# Side-chain swaps in an antibody Fv against ferredoxin:thioredoxin reductase

The binder covered a surface of ferredoxin:thioredoxin reductase built from helices and neighbouring loops, where hydrophobic side chains lay among charged ones. All structures and outcomes described here were predicted by computation, and none was measured experimentally.

Target: MDAQELYEQLKKIQEARGYRFNADMSLTMPLMRSLLANRERYGYMACPCRLASGTFDSDRDIICPCEYRDADLDEFGSCFCGLYVTDEWNKNPELRTTVPERRPPEKLLAALGKK

Starting Fv: VH: EVQLVQSGAEVKKPGESLKISCKGSGYDFLASSIGWVRQMPGKGLEWMGIIGIYVESIRYSPSFQGQVTISADKSITTAYLQWSSLKASDTAMYYCARADDDTHRIPFDLWGQGTLVTVSS VL: DIVMTQTPLSSPVTLGQPASISCRSSQSLEYSEGEYLLSWLQQRPGQPPRLLIYEASKRASGVPDRFSGSGAGTDFTLKISRVEAEDVGVYYCMQTVREPWTFGGGTKVEIK

This is the structural model for those sequences.
Amino acid sequence: MDAQELYEQLKKIQEARGYRFNADMSLTMPLMRSLLANRERYGYMACPCRLASGTFDSDRDIICPCEYRDADLDEFGSCFCGLYVTDEWNKNPELRTTVPERRPPEKLLAALGKK
Amino acid sequence: EVQLVQSGAEVKKPGESLKISCKGSGYDFLASSIGWVRQMPGKGLEWMGIIGIYVESIRYSPSFQGQVTISADKSITTAYLQWSSLKASDTAMYYCARADDDTHRIPFDLWGQGTLVTVSS
Amino acid sequence: DIVMTQTPLSSPVTLGQPASISCRSSQSLEYSEGEYLLSWLQQRPGQPPRLLIYEASKRASGVPDRFSGSGAGTDFTLKISRVEAEDVGVYYCMQTVREPWTFGGGTKVEIK
Repeated sequence: MDAQELYEQLKKIQEARGYRFNADMSLTMPLMRSLLANRERYGYMACPCRLASGTFDSDRDIICPCEYRDADLDEFGSCFCGLYVTDEWNKNPELRTTVPERRPPEKLLAALGKK
Repeated sequence: EVQLVQSGAEVKKPGESLKISCKGSGYDFLASSIGWVRQMPGKGLEWMGIIGIYVESIRYSPSFQGQVTISADKSITTAYLQWSSLKASDTAMYYCARADDDTHRIPFDLWGQGTLVTVSS
Repeated sequence: DIVMTQTPLSSPVTLGQPASISCRSSQSLEYSEGEYLLSWLQQRPGQPPRLLIYEASKRASGVPDRFSGSGAGTDFTLKISRVEAEDVGVYYCMQTVREPWTFGGGTKVEIK
């Protein structure tokens, strides 16, 4: 499976659920490639913008789509990686701000300390 | 209607191969996971492993790692459990069950009817 | 691995009377604050398991409200307020907080 095939499969599923992808393919396609690399490395699609510990139990909250996606979409119009965005975000460059990390600090520290 | 339908009962000899199936219908099979659960005669339940269908992620219980193969065919909405060489101790009922692929917080909300596998000389 | 211990092993109950089943885990089942990944399954004779309760206390779709779950940490309880004939079977607790996912040994509910 290549990045284009993954994108088309995810688009079918996620758009039916009301989600939208970042329209900038220069960002979206590299994120798809990174998700495939993580699937091959870990056996699941860990968030490419976060440090994964490499175990399902520790990374469960950051498997794409992550547990933080909905809250970030509601508050900022974009998920942390910028993969999922609102329609308004896609249309309006002025809405595009840096999304802060919502993952609890203890989970971030556990990933660093438990390689 | 929403259901998981498993393949029929099997009677096999030790050393033979076997592949049993679990077909999902009436829901978005690709957006889900299928887990496999063993129940030995007169015993409780044992988690064998799980496959996330659309991402093709597979995780096994350590007790079953290397003993079975979990797979799926997305085109016919079917998951599989497979042995290369059956043992008499593989005699059991085998269930497939659906889990939510996103969070895994509602584990097995839909179950197949079970496949009885009997392995005897 | 998280060990799940159920008591009693067998619970004979008079029709219309309550039943209470206990499940204890060797480690906390807390996934996040106040959220416990503990489920209860019912297996009627000759049937596949059926999900009754998830997240310790939430009833699955189609489950009668005579079934209720409670508990926190390592101690959980399934209650049937008034046992009916169709409630005969084996009940299992299951944790999904840490792989491998594990089940309790089961509690047989039967009519006396």

Binder residues carry the prefix HC (heavy chain) or LC (light chain), while unprefixed residues belong to the target. Numbering is sequential along each chain.

In the starting design, CDR-H2 lay against L10, I13 and M45, CDR-H3 formed salt bridges with R17 and E67, and the light chain met F56, D57, R60 and E67. Each step was made on the best design so far, the incumbent, and compared with it.

## Step 1: LC Y31W

LC Y31W, in CDR-L1, was predicted to be deleterious. The tyrosine had packed against E67 and hydrogen-bonded to it, whereas the variant could not be placed reliably on the target. Tryptophan is bulkier and lacks the hydroxyl, so it may have been unable to reproduce that arrangement.

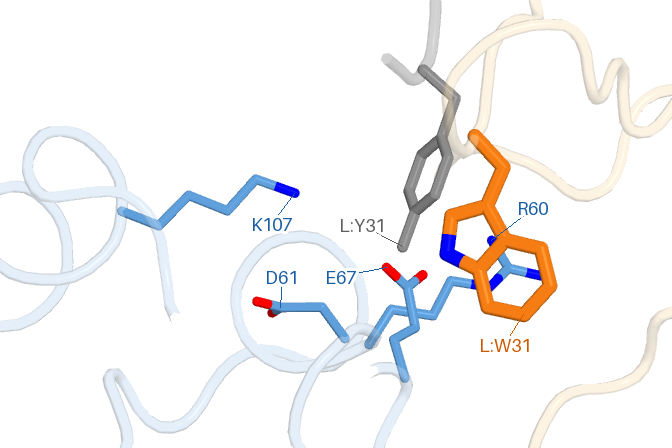
LC Y31W is shown near R60, D61 and E67, with the old side chain gray, the new one orange and target residues blue. Dashes in these pictures mark polar contacts in a single prediction; the description keeps to bonds found in a majority of the models.

## Step 2: LC E99D

Shortening a CDR-L3 side chain with LC E99D was predicted to be deleterious. The glutamate had rested on F56 and made a backbone hydrogen bond to D57, despite their like charges. No dependable pose emerged with aspartate, which perhaps offered less packing surface while retaining the repulsion.

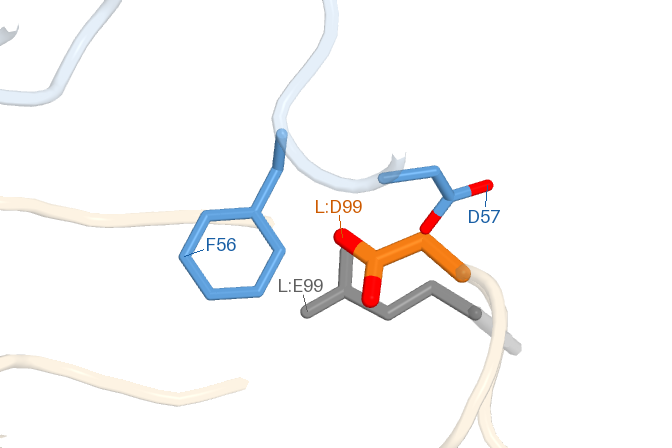
LC E99D is shown beside F56 and D57.

## Step 3: HC D102E

The prediction for HC D102E, in CDR-H3, was neutral, and the swap was not retained. A salt bridge with R17 gave way to packing on I63, while HC A31 gained contact with I13. These changes may have roughly cancelled.

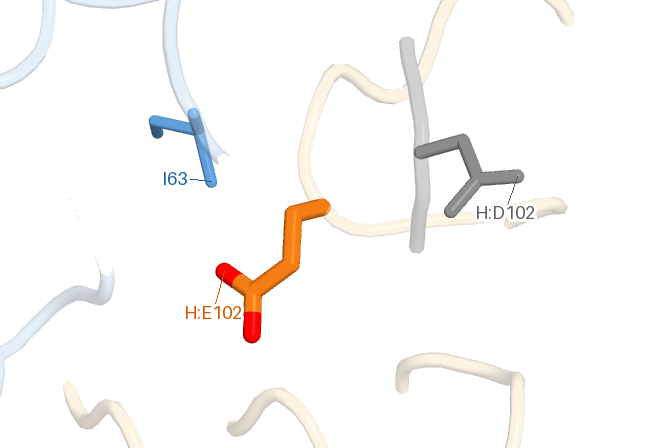
HC D102E appears near I63, with the old binder overlaid on the new pose.

## Step 4: LC W101Y

LC W101Y, in CDR-L3, was predicted to be beneficial and entered the incumbent. Tryptophan had made no consistent target contact, and tyrosine only grazed F56 and R60. The smaller ring may have fitted more easily, but such marginal contacts did not explain the gain.

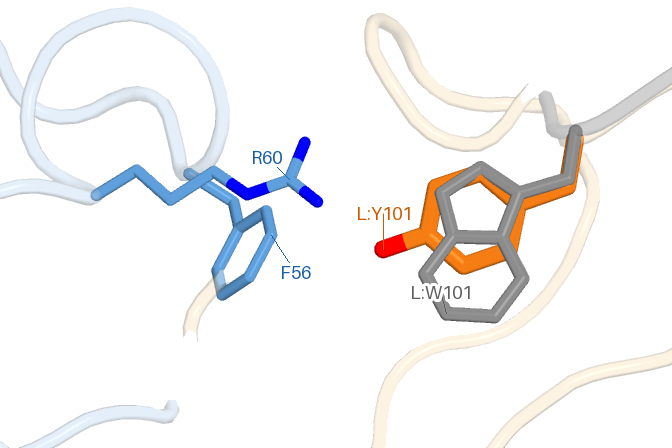
LC W101Y is shown with F56 and R60.

## Step 5: HC S57D/LC E99V

Together, HC S57D/LC E99V were predicted to be deleterious. In CDR-H2, aspartate packed on Y44, where serine had only brushed G43 and Y44. The valine preserved the F56 packing and the backbone bond to D57 while removing a like charge. These apparently favorable contacts left the loss unexplained, and neither swap could be blamed alone.

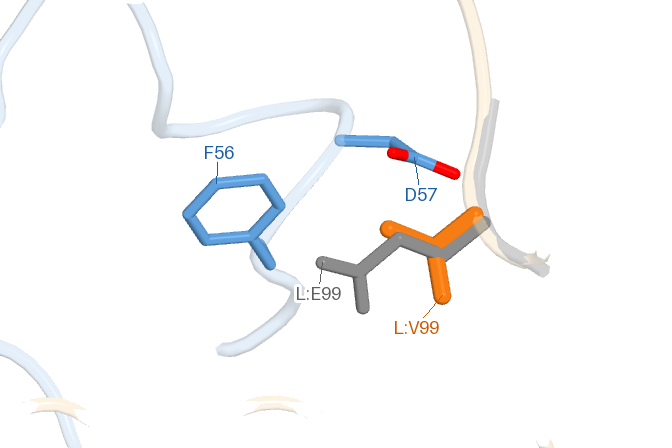
LC E99V is drawn alongside F56 and D57.

## Step 6: HC I58R/R59H

The CDR-H2 pair HC I58R/R59H was predicted to be deleterious. HC I58 had lightly touched G43, and its replacement found no stable partner. Histidine packed on F56 as HC R59 had done, so the cost may have come from the quality of that packing or from the relocated charge.

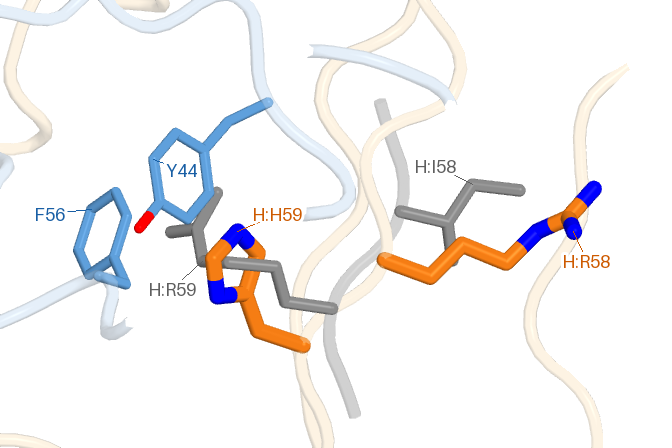
HC I58R/R59H is shown with Y44 and F56.

## Step 7: HC Y54L/V55K

HC Y54L/V55K, in CDR-H2, was predicted to be neutral, leaving the incumbent in place. Leucine kept the tyrosine's contacts with L10 and I13 and added Q9. Lysine preserved the valine's contacts with R39 and M45 and hydrogen-bonded to the C64 backbone.

Elsewhere, HC A31 met I13 and HC D102 met I63, but the R17 salt bridge and the backbone bond from HC H104 to R60 disappeared. The losses plausibly offset the gains.

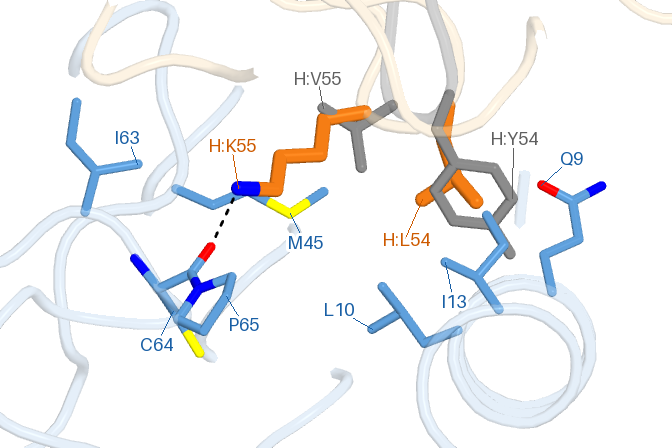
HC Y54L/V55K appears among Q9, L10, I13, M45 and C64.

## Step 8: HC Y54R/LC L37I

A strongly deleterious effect was predicted for HC Y54R/LC L37I. The tyrosine had packed on L10 and I13, while the CDR-L1 leucine had scarcely reached R60. The variant had no reliable pose. Placing a charge against hydrophobic helix residues seemed the likelier cause, although the swaps were not separated.

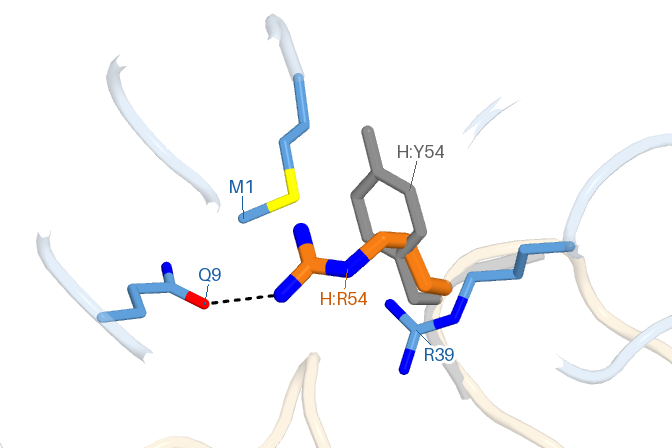
HC Y54R is shown with M1, Q9 and R39, with the old binder overlaid on the new pose.

## Step 9: HC Y54F

HC Y54F was predicted to be beneficial and was carried forward. Without its hydroxyl, the ring extended its packing from L10 and I13 to L6, Q9 and M45, suggesting that this patch preferred a wholly nonpolar partner. The gain came even though LC R98 lost its packing on D57 and LC E99 its packing on F56.

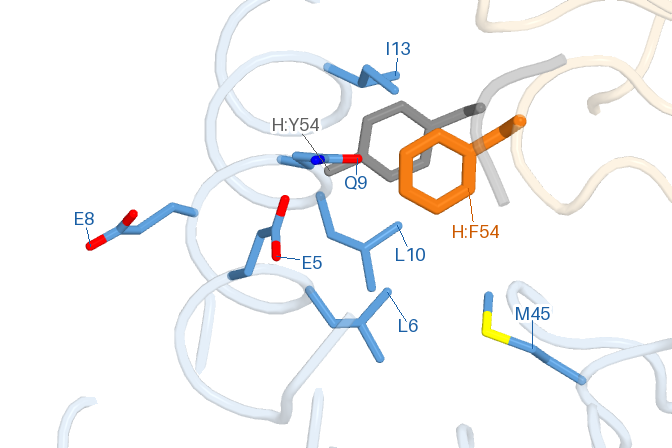
HC Y54F is drawn among L6, Q9, L10, I13 and M45.

## Step 10: HC V55E

Adding an acid with HC V55E was predicted to be neutral, and the incumbent stood. Valine had packed on R39 and M45, with a backbone hydrogen bond to R39. Glutamate instead packed on Y44 and M45 and bonded to the M45 backbone, apparently an even exchange.

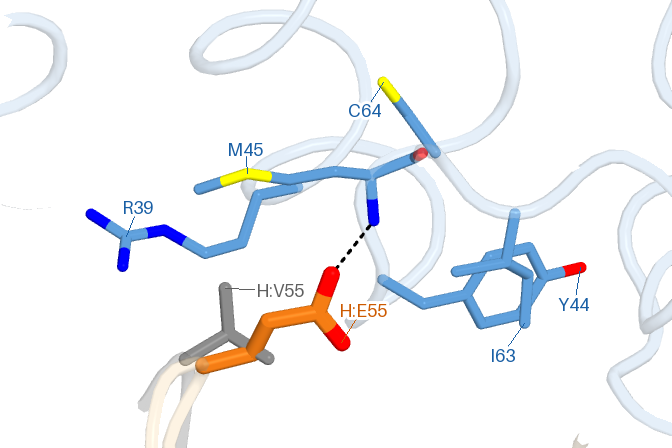
HC V55E is shown near R39, Y44 and M45.

## Step 11: LC E99Y/Y101F

LC E99Y/Y101F was predicted to be strongly deleterious. LC Y99 kept the backbone bond to D57, shed the like charge and regained F56 packing. LC F101 still grazed R60 but no longer F56, and HC H104 lost its hydrogen bond to the R60 backbone. Either the added bulk or the missing hydroxyl could have disturbed this region.

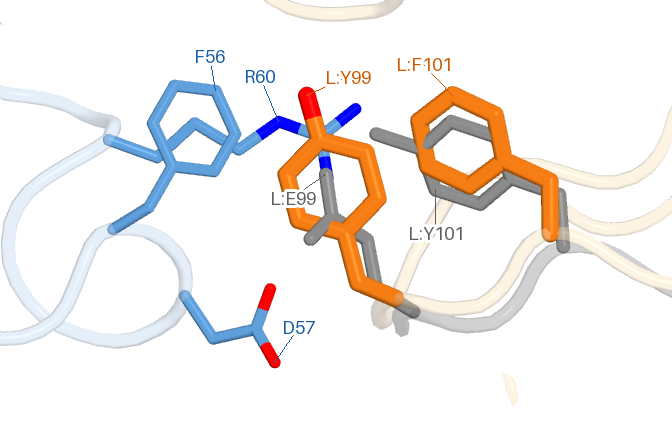
LC E99Y/Y101F appears with F56, D57 and R60.

## Step 12: HC R59F

For HC R59F, the prediction was strongly deleterious. Arginine had lain against F56, and the phenylalanine variant yielded no trustworthy placement. An aromatic ring apparently could not replace the long, positively charged side chain.

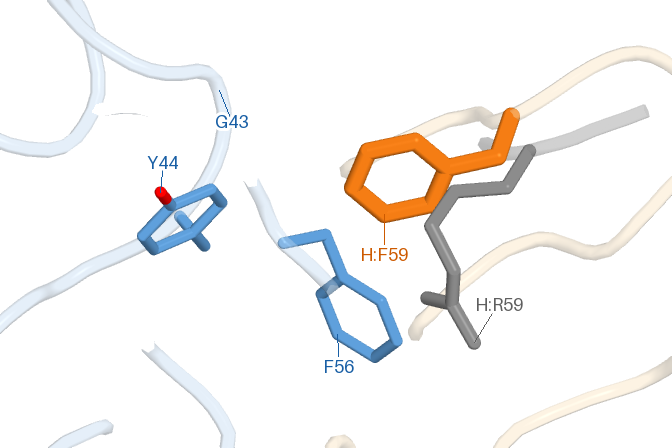
HC R59F is shown with G43, Y44 and F56.

## Step 13: HC R59K

HC R59K was also predicted to be strongly deleterious. Lysine still packed on F56, and LC E99 regained contact with that ring, so the contacts did not account for the loss. Together with the histidine and phenylalanine variants, this suggested a need for arginine's guanidinium group, which combines charge with a flat face suited to stacking.

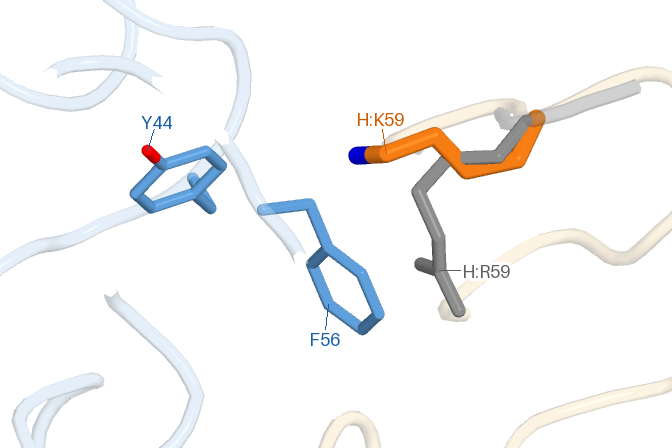
HC R59K is drawn beside Y44 and F56.

## Step 14: HC I106V

Trimming CDR-H3 with HC I106V was predicted to be neutral and was not adopted. Both side chains only skimmed R60, so the deleted methyl group probably contributed little.

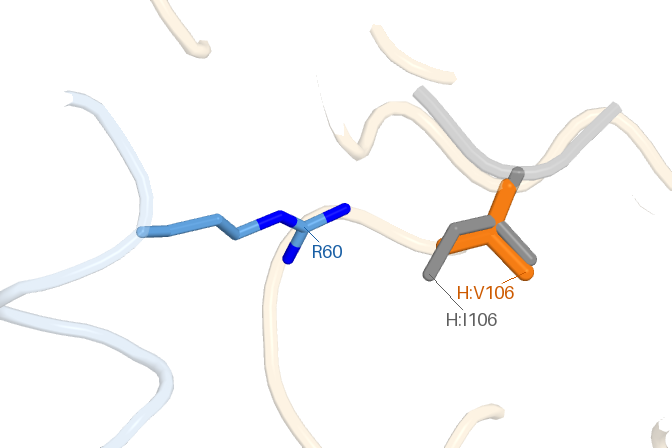
HC I106V is shown near R60.

## Step 15: HC F54L/I106Y

HC F54L/I106Y was predicted to be strongly beneficial, and the variant became the incumbent. Leucine held Q9, L10 and I13 but gave up L6 and M45. Tyrosine packed on F56, whereas isoleucine had merely brushed R60. HC A31 also reached I13 and HC S57 bonded to the G43 backbone, while HC H104 lost its bond to the R60 backbone.

The new aromatic contact offered a plausible explanation, but neither swap was tested alone, so the credit belonged to the pair.

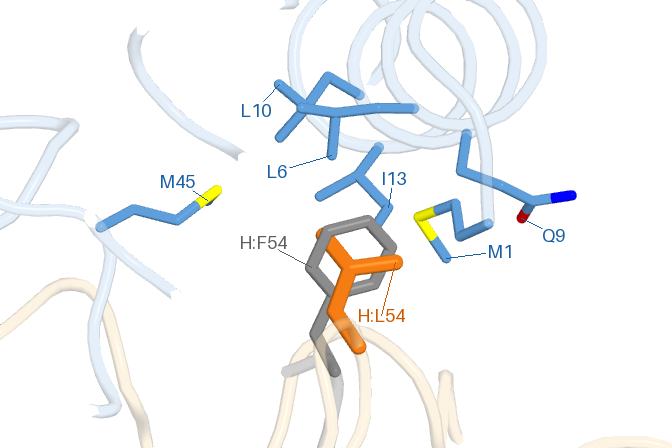
HC F54L appears among L6, Q9, L10, I13 and M45.

## Step 16: HC I58L

HC I58L was predicted to be neutral and was not kept. Isoleucine had lacked a persistent target contact, and leucine made only glancing contact with G43, consistent with a peripheral position.

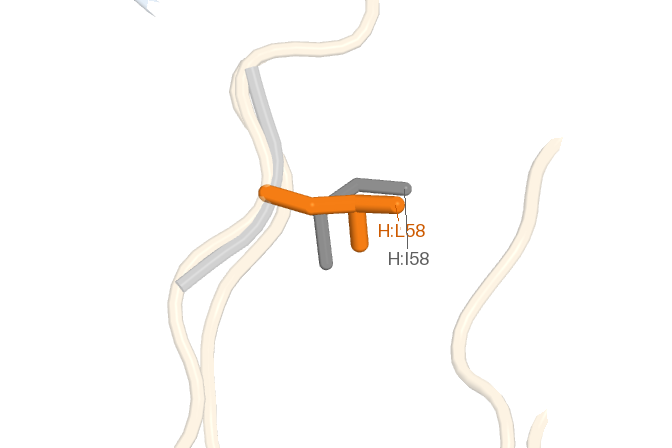
HC I58L is shown with no target residue close enough to draw.

## The final design and the target's preferences

The best design was the incumbent from step 15, which differed from the start by HC Y54L/HC I106Y/LC W101Y. Together these swaps were predicted to be strongly beneficial, and the interface was modelled with confidence.

Final Fv: VH: EVQLVQSGAEVKKPGESLKISCKGSGYDFLASSIGWVRQMPGKGLEWMGIIGILVESIRYSPSFQGQVTISADKSITTAYLQWSSLKASDTAMYYCARADDDTHRYPFDLWGQGTLVTVSS VL: DIVMTQTPLSSPVTLGQPASISCRSSQSLEYSEGEYLLSWLQQRPGQPPRLLIYEASKRASGVPDRFSGSGAGTDFTLKISRVEAEDVGVYYCMQTVREPYTFGGGTKVEIK

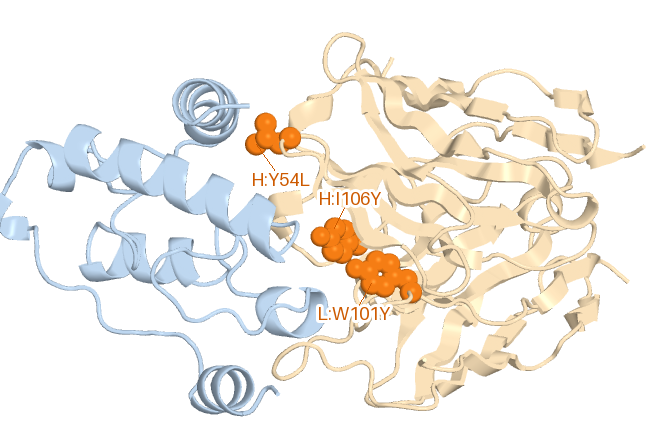
The final complex is shown with the target pale blue, the binder pale orange and side chains that differ from the start as orange spheres.

The predictions favored a nonpolar side chain at HC 54 against Q9, L10 and I13, either phenylalanine or, best of all, leucine paired with HC Y106. Around F56 they favored arginine at HC 59 and tyrosine at HC 106, with another tyrosine nearby at LC 101. Polar contacts completed the interface: HC D102 engaged Q14 and R17, HC R105 and LC Y31 held E67, and hydrogen bonds involving backbone atoms secured R39, G43, D57 and R60.

The predictions disfavored replacing HC R59, even with lysine, enlarging LC Y31 to tryptophan, or shortening LC E99 to aspartate. Paired swaps argued less directly against arginine at HC 54 and against other replacements of LC E99, despite its proximity to D57. Glutamate at HC 55 or HC 102 and leucine at HC 58 were tolerated, but brought no predicted advantage.